Client: A phenylalanine sits among methionines on the helical face of my target, an SCP-2 family sterol carrier protein from Halomonas. The target sequence is: MTPSTLDKLQTRFDAQAASGMDEVFQFHFSDANSHYLVVKDGSLAVEEGEHDAPSVTLKMSTDTLKGVMNGEINGMTAFMTGKLKATGNVMLATKLGSLFPVG

My starting binder is a nanobody, numbered sequentially rather than by an antibody scheme: QVQLQESGGGLVQAGGSLRLSCAASGSSSRYLGTGWYRQAPGKQRELLASIDSRGPPEYADSVKDRFTISRDNAKNTVYLQINSLKPEDTAVYYCNSVYITARGNLEKYWGQGTQVTVSS

In silico complex, binder last:
Amino acid sequence: MTPSTLDKLQTRFDAQAASGMDEVFQFHFSDANSHYLVVKDGSLAVEEGEHDAPSVTLKMSTDTLKGVMNGEINGMTAFMTGKLKATGNVMLATKLGSLFPVG
Amino acid sequence: QVQLQESGGGLVQAGGSLRLSCAASGSSSRYLGTGWYRQAPGKQRELLASIDSRGPPEYADSVKDRFTISRDNAKNTVYLQINSLKPEDTAVYYCNSVYITARGNLEKYWGQGTQVTVSS
């Protein structure tokens, strides 16, 4: 089952902010199937499952993802309190706000 | 390695104010943000306030009218101004800062804590 927050990512995606990128954001959810985002040359693809070589892996609940994407939870605070874990090129995680702006 | 040092605690009468400092040293890692916590005897450590490099500060409801977090980037120091202090604010206050290392890892660092004691 695709988390409903991920279904909205195409609408929010800022293709200009993704210009020149070639990155894979792997999500491991505690309460849903894994998904990954392929961000390449201003395009976004959202896929279910595990990518062979993700750029960054993010572990959280779907509630945490929803809160972060809606601006209700600060992502750094989520990491600080253990609601979000990140491995790999974690600098890419700091770019998610510009790739998927709120509003 | 980043090292954090809290200072500014002490004994103060109820109604008083203190300014706590969390000074960082020792690393070229990329700073992301800081949280101030406290832990009173027999209680769990609680997050009071947080600030990151981009957004507005956030506060626990219990302190949002009395505490203010701020950062001086030039000094690599985060402050917690604690006003209108009450005996129930007596605790050890800790800062925790989050960095991205040169290798791209997220790391958290804690200070050793500073004691705040509020007398009636």
């Amino acid at each position: 089952m695709t988390p409903s927050t991920l279904d909205k990512l195409q609408t929010r995606f800022d293709a200009q902010a993704a210009s020149g990128m070639d990155e894979v954001f792997q999500f491991h959810f505690s309460d849903a199937n894994s998904h990954y985002l392929v961000v390449k040359d201003g395009s976004l693809a959202v896929e279910e499952g595990e990518h062979d070589a993700p750029s960054v892996t993010l572990k959280m609940s779907t509630d945490t993802l929803k809160g972060v994407m809606n601006g209700e939870i600060n992502g750094m605070t989520a990491f600080m309190t253990g609601k979000l874990k990140a491995t790999g090129n974690v600098m890419l995680a700091t770019k998610l706000g510009s790739l998927f702006p709120v509003g | 390695q980043v090292q954090l040092q809290e200072s500014g605690g002490g004994l103060v009468q109820a109604g008083g104010s203190l300014r706590l400092s969390c000074a960082a040293s020792g690393s070229s890692s990329r700073y992301l943000g800081t949280g101030w916590y406290r832990q009173a005897p027999g209680k769990q450590r609680e997050l009071l306030a947080s600030i990151d490099s981009r957004g507005p500060p956030e506060y626990a409801d219990s302190v949002k009218d009395r505490f203010t977090i701020s950062r001086d980037n030039a000094k690599n120091t985060v402050y917690l101004q604690i006003n209108s202090l009450k005996p129930e604010d007596t605790a050890v206050y800790y800062c925790n800062s989050v960095y991205i290392t040169a290798r791209g890892n997220l790391e958290k660092y804690w200070g050793q804590g500073t004691q705040v004691t509020v007398s009636s």

Consultant: That is target Phe79, near Met76, Met80, Val90 and Met91. All structures and outcomes here are computed, and none comes from an assay. Changes are always in the binder, and each mutant is compared with the parent sequence, the best design so far.

Client: In CDR2, Glu58 grazes target Asn74 and Thr77, while Leu106 in CDR3 packs against Phe79 and Val90. With Glu58→Asp and Leu106→Pro, does the binder hold on as well as before?

Consultant: Yes, and even better, in the predictions. Asp58 rests on target Asn74 and hydrogen-bonds to Thr77, and Pro106 adds Ala86 to leucine's contacts. Binder Tyr37 and Asn105 gain hydrogen bonds as Asp52 and Lys108 lose theirs. The shorter acid may fit better, or proline may steady the loop. Both enter the parent sequence.

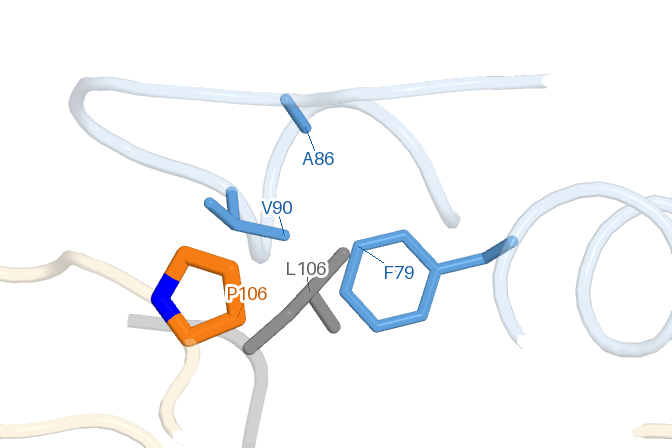
Leu106→Pro beside target Phe79, Ala86 and Val90, with the old side chain gray, the new one orange and target residues blue. Each close-up shows one of several predicted models, with close polar atoms joined by dashes; the description keeps to bonds found in a majority of the models.

Client: Gly104 in CDR3 brushes target Gly88, Asn89 and Val90. Would Gly104→Ala strengthen the grip?

Consultant: No, predicted binding stays roughly where it is. Alanine only skims target Gly88, so its methyl seems to find nothing to fill. Glycine stays.

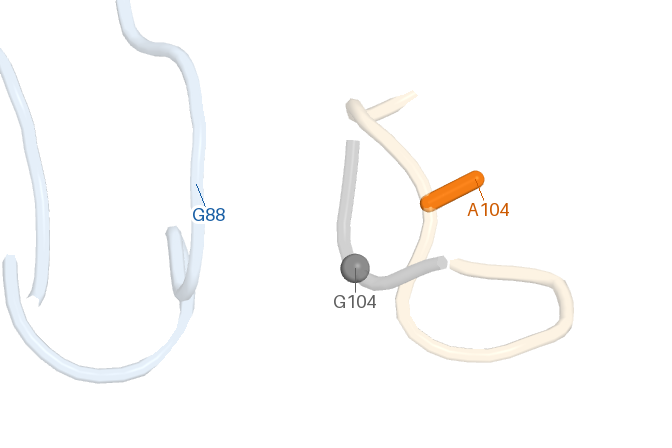
Gly104→Ala near target Gly88.

Client: Arg30 in CDR1 leans on target Met91, and Pro106 on Phe79, Ala86 and Val90. Do Arg30→His and Pro106→Tyr improve on the parent sequence?

Consultant: No, modelled binding is on a par. His30 has no lasting contact, Tyr106 keeps target Phe79 and Ala86 but not Val90, and binder Asn105 loses its bond to Gly88. Neither original side chain looks indispensable, but the parent sequence stands.

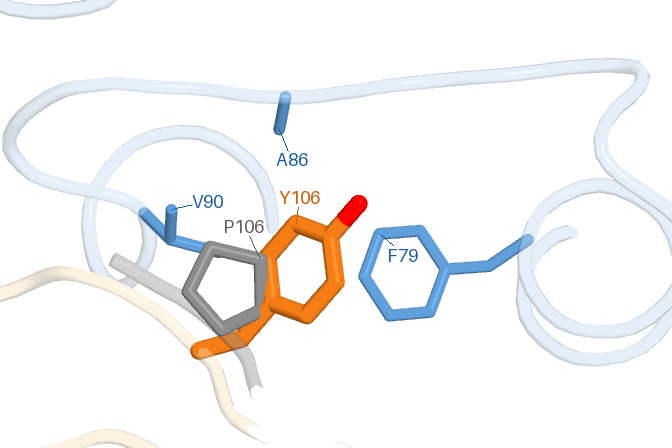
Pro106→Tyr with target Phe79, Ala86 and Val90.

Client: Asp58 touches target Asn74 and hydrogen-bonds to Thr77. Is Asp58→Trp tolerated without loss of affinity?

Consultant: No, predicted affinity is lost. Tryptophan bonds to the backbone of target Glu72 and lies against Thr77, but the hydrogen bond to Thr77 goes. Binder Arg54 also ends up near target Lys95, a like charge. This polar edge probably suits a small hydrogen-bond acceptor better than a bulky ring.

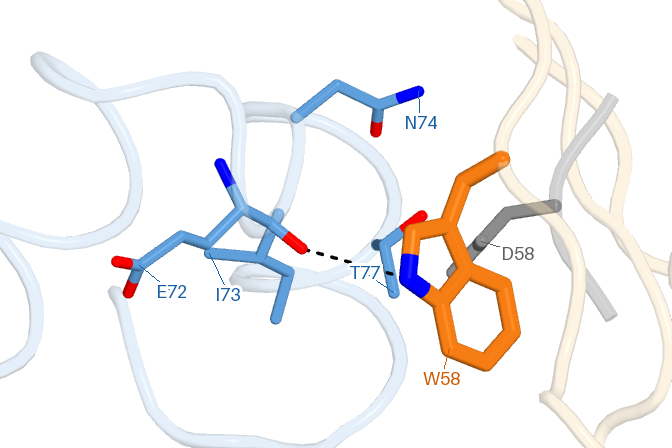
Asp58→Trp among target Glu72, Ile73, Asn74 and Thr77.

Client: Gly104 skims the target's Gly88 loop, Pro106 covers Phe79, Ala86 and Val90, and Lys108 packs on Phe79 and bonds to its backbone. Does a mutant with Gly104→Asn, Pro106→Leu and Lys108→Ile hold on as well?

Consultant: No, it is predicted to hold on far less well, and no reliable bound arrangement emerges. Leucine serves at 106 in the starting design, so it is unlikely to be the whole cause. Three changes together may disturb the shape of CDR3.

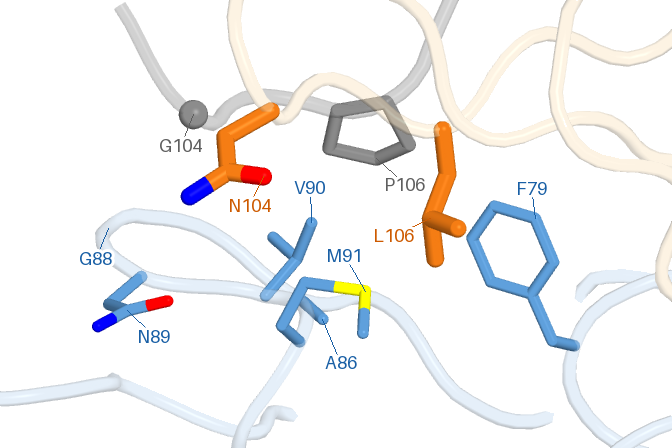
Pro106→Leu and Gly104→Asn near target Phe79, Ala86, Gly88, Asn89 and Val90.

Client: Would Pro106→Lys alone, at that contact with target Phe79, Ala86 and Val90, strengthen the grip?

Consultant: No, it greatly weakens the computed grip, leaving no trustworthy pose. Leucine, proline and tyrosine all appear in workable designs, so the likely trouble is a charge on a greasy patch.

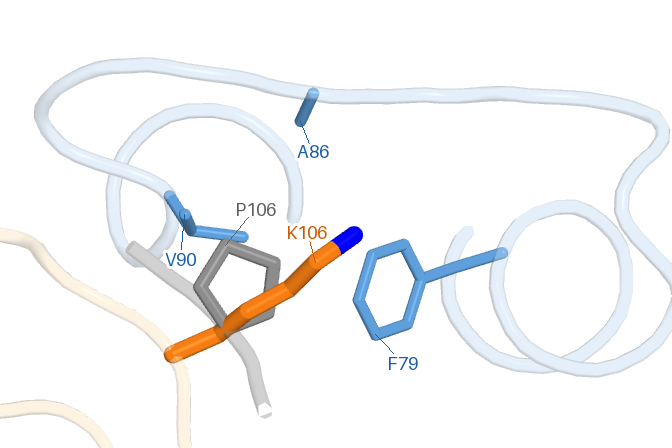
Pro106→Lys beside target Phe79, Ala86 and Val90.

Client: Leu32 in CDR1 only just reaches target Met76, Val90, Met91 and Thr94. Does Leu32→Phe improve binding?

Consultant: Yes, predicted binding improves. Phenylalanine packs against all four, and against target Phe79 too. The larger, flat ring apparently fills a hydrophobic hollow that leucine leaves partly empty. Phe32 joins the parent sequence.

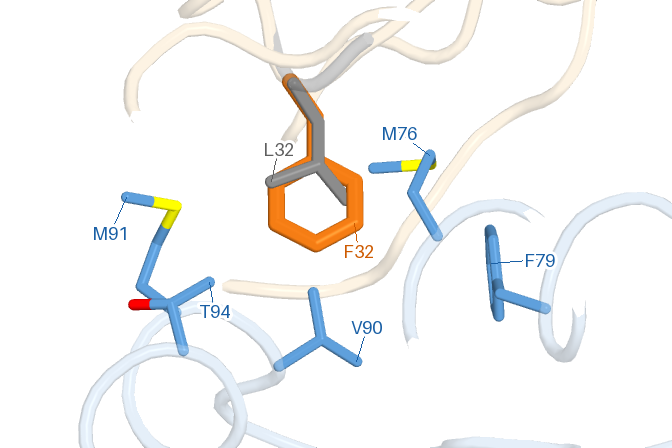
Leu32→Phe among target Met76, Phe79, Val90, Met91 and Thr94.

Client: Gly104 still grazes target Gly88, Asn89 and Val90, and Pro106 now sits on Phe79 and Val90. Are Gly104→Tyr and Pro106→Lys tolerated together?

Consultant: No, modelled affinity drops. Tyr104 lies on target Gly88 and Asn89, while Lys106 keeps proline's contacts and bonds to the Ala86 backbone. Those additions may not repay the cost of stripping water from a charge, though tyrosine could share the blame.

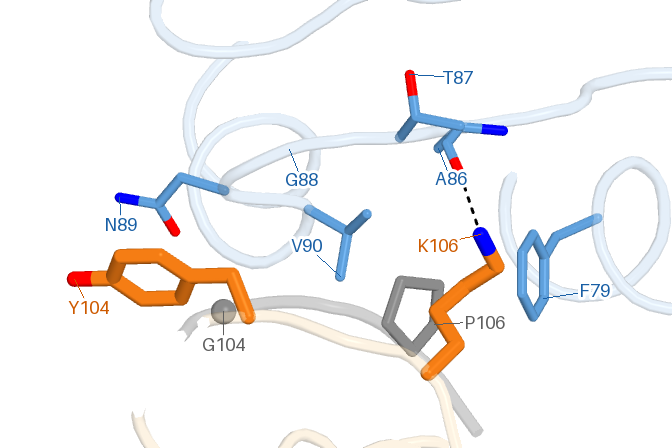
Pro106→Lys and Gly104→Tyr with target Phe79, Ala86, Gly88, Asn89 and Val90.

Client: Gly33 in CDR1 lies close to target Met76 and Met80, Asp58 meets Asn74 and Thr77, and Ile100 in CDR3 packs on Val90 and Met91. Does the binder hold on as well with Gly33→Pro, Asp58→Gln and Ile100→Val?

Consultant: No, it is expected to hold on much less well, and it has no dependable pose. Proline could distort the backbone beside binder Phe32, but the three effects cannot be separated.

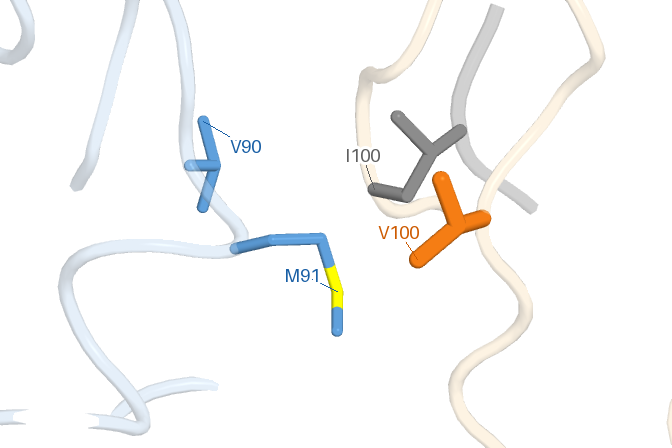
Ile100→Val near target Val90 and Met91.

Client: Ser50 in CDR2 hydrogen-bonds to target Thr77, and Asn105 in CDR3 lightly touches Gly88. Would Ser50→Asn with Asn105→Val strengthen the grip?

Consultant: No, the predicted grip weakens. Asn50 keeps the bond and adds packing on target Met76, while Val105 makes no consistent contact. These contacts do not explain the decline.

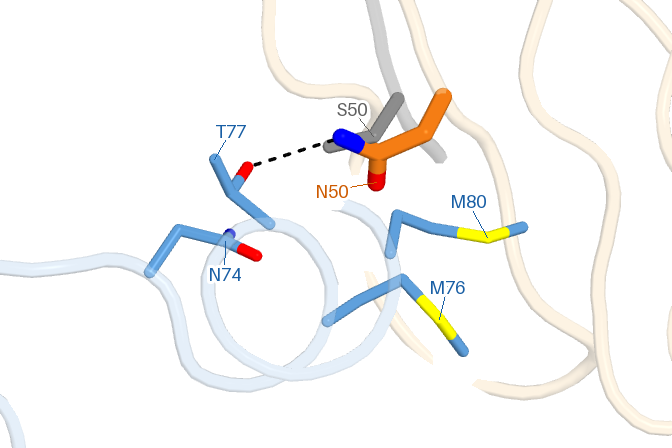
Ser50→Asn beside target Asn74, Met76, Thr77 and Met80.

Client: Starting again from Ser50, bonded to target Thr77, and Gly104, beside the Gly88 loop, do Ser50→Gln and Gly104→Pro improve binding?

Consultant: No, computed binding declines sharply, with no convincing placement on the target. Glutamine may be too long for its space, or proline may forbid a bend that CDR3 needs.

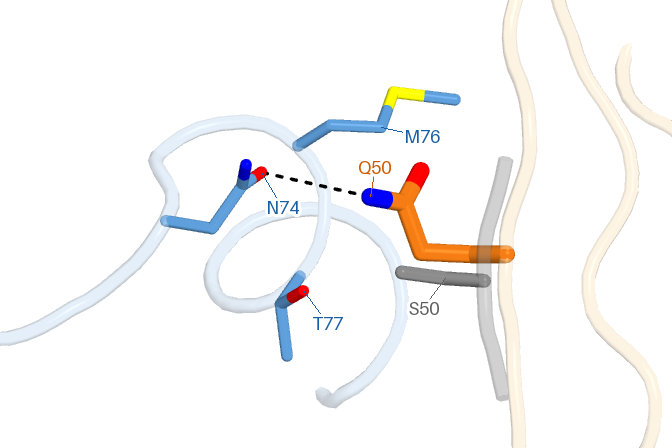
Ser50→Gln near target Asn74, Met76 and Thr77.

Client: Ser50 has its bond to target Thr77, Asn105 brushes Gly88, and Lys108 rests on Phe79. Are Ser50→Thr, Asn105→Gly and Lys108→His tolerated?

Consultant: Yes, and predicted affinity even improves. Thr50 keeps the bond and packs on target Met76, Thr77 and Met80. His108 stays on Phe79, and Gly105 has no steady contact. The backbone of binder Pro56 gains a bond to target Asn74, while framework residues Tyr37 and Leu47 lose contacts. Threonine's methyl plausibly adds packing without sacrificing the hydroxyl, but the credit belongs to the trio, and all three are kept.

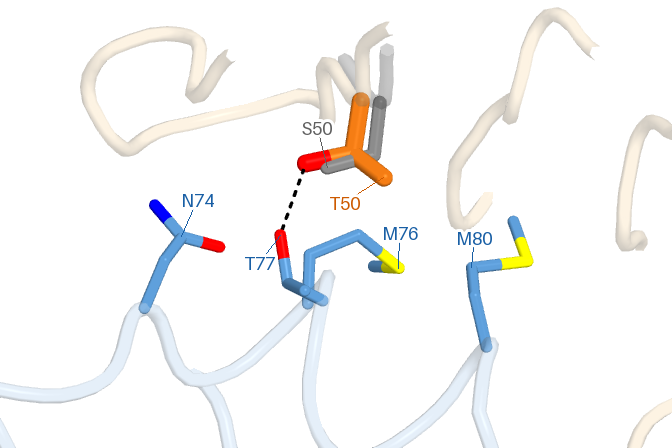
Ser50→Thr with target Asn74, Met76, Thr77 and Met80.

Client: Gly33 makes only glancing contact with target Met76 and Met80. Does the Gly33→Phe mutant hold on as well as before?

Consultant: No, it holds on far less well in the predictions, and no credible pose remains. What looks like a gap beside the methionines is probably too tight for a ring, or the backbone needs glycine's freedom.

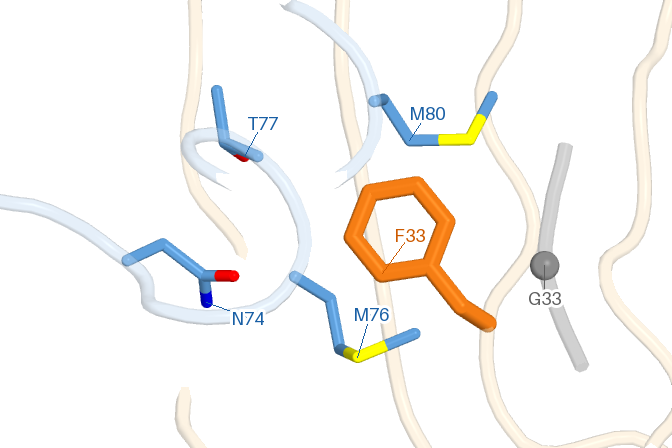
Gly33→Phe near target Asn74, Met76, Thr77 and Met80.

Client: Gly33 grazes those methionines, Thr50 packs on both and bonds to target Thr77, and Pro106 covers Phe79 and Val90. Would Gly33→Ile, Thr50→Tyr and Pro106→Ile strengthen the grip?

Consultant: No, the modelled grip is much weaker. Ile33 packs on both methionines, Tyr50 adds a bond to target Asn74, and Ile106 matches proline's contacts. However, binder Phe32 loses target Val90, Asp52 loses Met76, and Pro56 loses its bond to Asn74. The added bulk may push the binder out of position, so new contacts need not mean a better fit.

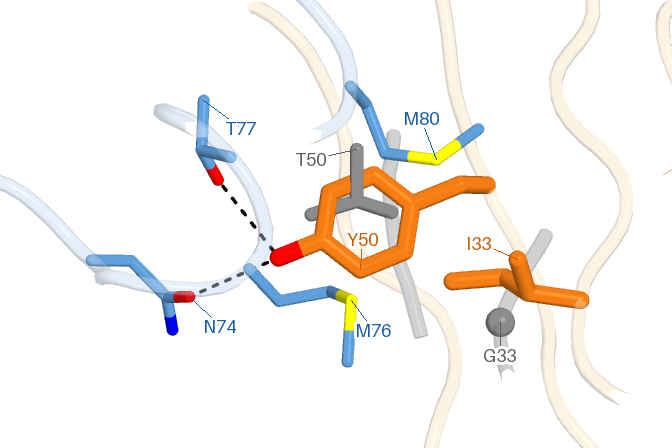
Thr50→Tyr and Gly33→Ile against target Asn74, Met76, Thr77 and Met80.

Client: Phe32 nestles among target Met76, Phe79, Val90, Met91 and Thr94. Does Phe32→Tyr improve on the parent sequence?

Consultant: No, predicted binding declines. Tyrosine keeps those contacts and even bonds to the backbone of target Val90. Burying a hydroxyl in this oily hollow presumably costs more than the bond returns.

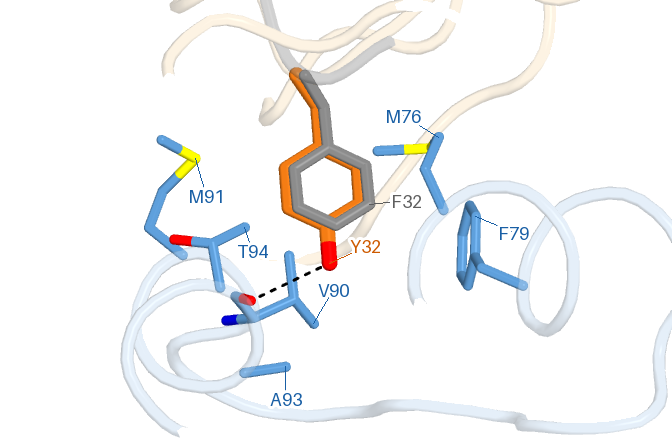
Phe32→Tyr among target Met76, Phe79, Val90, Met91 and Thr94.

Client: Arg54 in CDR2 lies against target Thr94. Is Arg54→Glu tolerated?

Consultant: Yes, with expected affinity about unchanged. Glutamate keeps that contact and forms a salt bridge with target Lys95. The pair is probably exposed to water, where such bridges are worth little. Arginine stays.

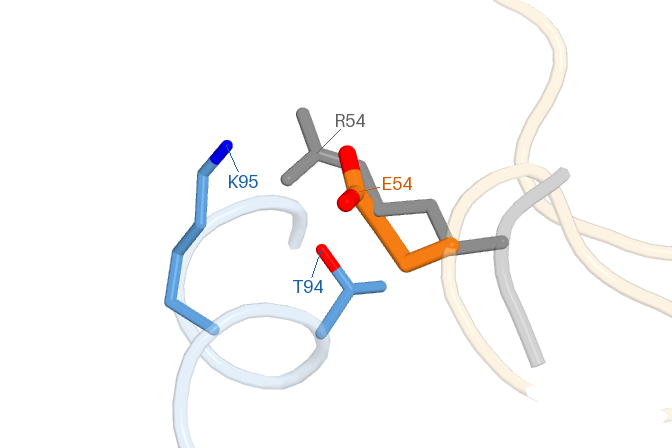
Arg54→Glu beside target Thr94 and Lys95.

Client: Pro56 in CDR2 bonds through its backbone to target Asn74, and Ile100 packs on Val90 and Met91. With Pro56→Lys and Ile100→Ala, does the binder hold on as well?

Consultant: Yes, and even better, as modelled, so both are kept. Lys56 hardly reaches target Asn74, and Ala100 retains only Met91, so their own contacts do not explain the gain. A smaller residue at 100 may let CDR3 settle closer, since binder Gly104 and Gly105 make backbone hydrogen bonds to target Val90 and Gly88 in this design.

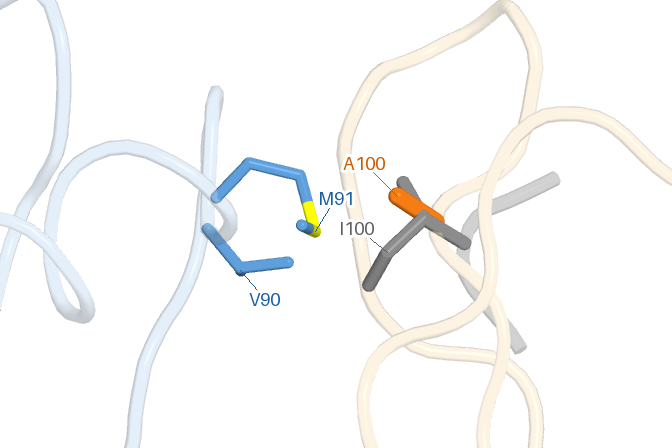
Ile100→Ala next to target Val90 and Met91.

Client: Which design is best overall?

Consultant: That one, which has a confidently modelled interface and is predicted to bind far better than the start. It carries Leu32→Phe, Ser50→Thr, Pro56→Lys, Glu58→Asp, Ile100→Ala, Asn105→Gly, Leu106→Pro and Lys108→His: QVQLQESGGGLVQAGGSLRLSCAASGSSSRYFGTGWYRQAPGKQRELLATIDSRGKPDYADSVKDRFTISRDNAKNTVYLQINSLKPEDTAVYYCNSVYATARGGPEHYWGQGTQVTVSS

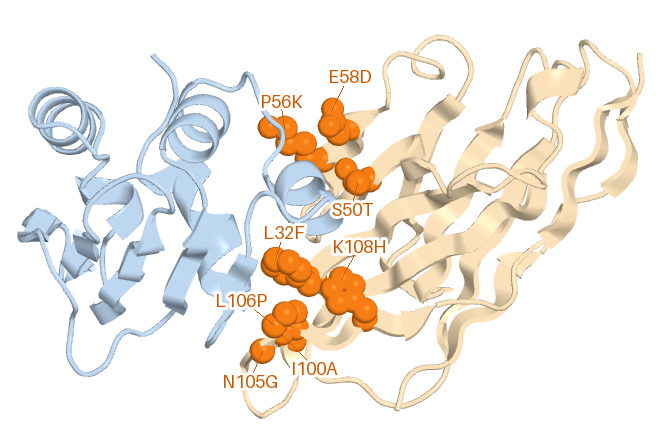
The whole final complex, with the target pale blue, the binder pale orange and side chains that differ from the start as orange spheres.

Client: So what does this target want from a binder?

Consultant: The predictions favor close, nonpolar cover over the target's helical patch. Phenylalanine at binder position 32, the only gain traced to a single change, fills the hollow formed by target Met76, Phe79, Val90, Met91 and Thr94. Binder Val98, Pro106 and His108 also cover Phe79, while Arg30 and Ala100 meet Met91.

At the polar edge, they favor short hydrogen-bonding side chains, with binder Thr50 and Asp58 both engaging target Thr77. Binder glycines 104 and 105 pair with the target's backbone, and either charge serves at 54. These preferences are less certain at 50, 56, 100, 105 and 108, which change only in combination.

The predictions argue against a hydroxyl on the ring at binder position 32, lysine at 106 and tryptophan at 58. They also favor keeping Gly33, since every mutant that replaces it fares far worse.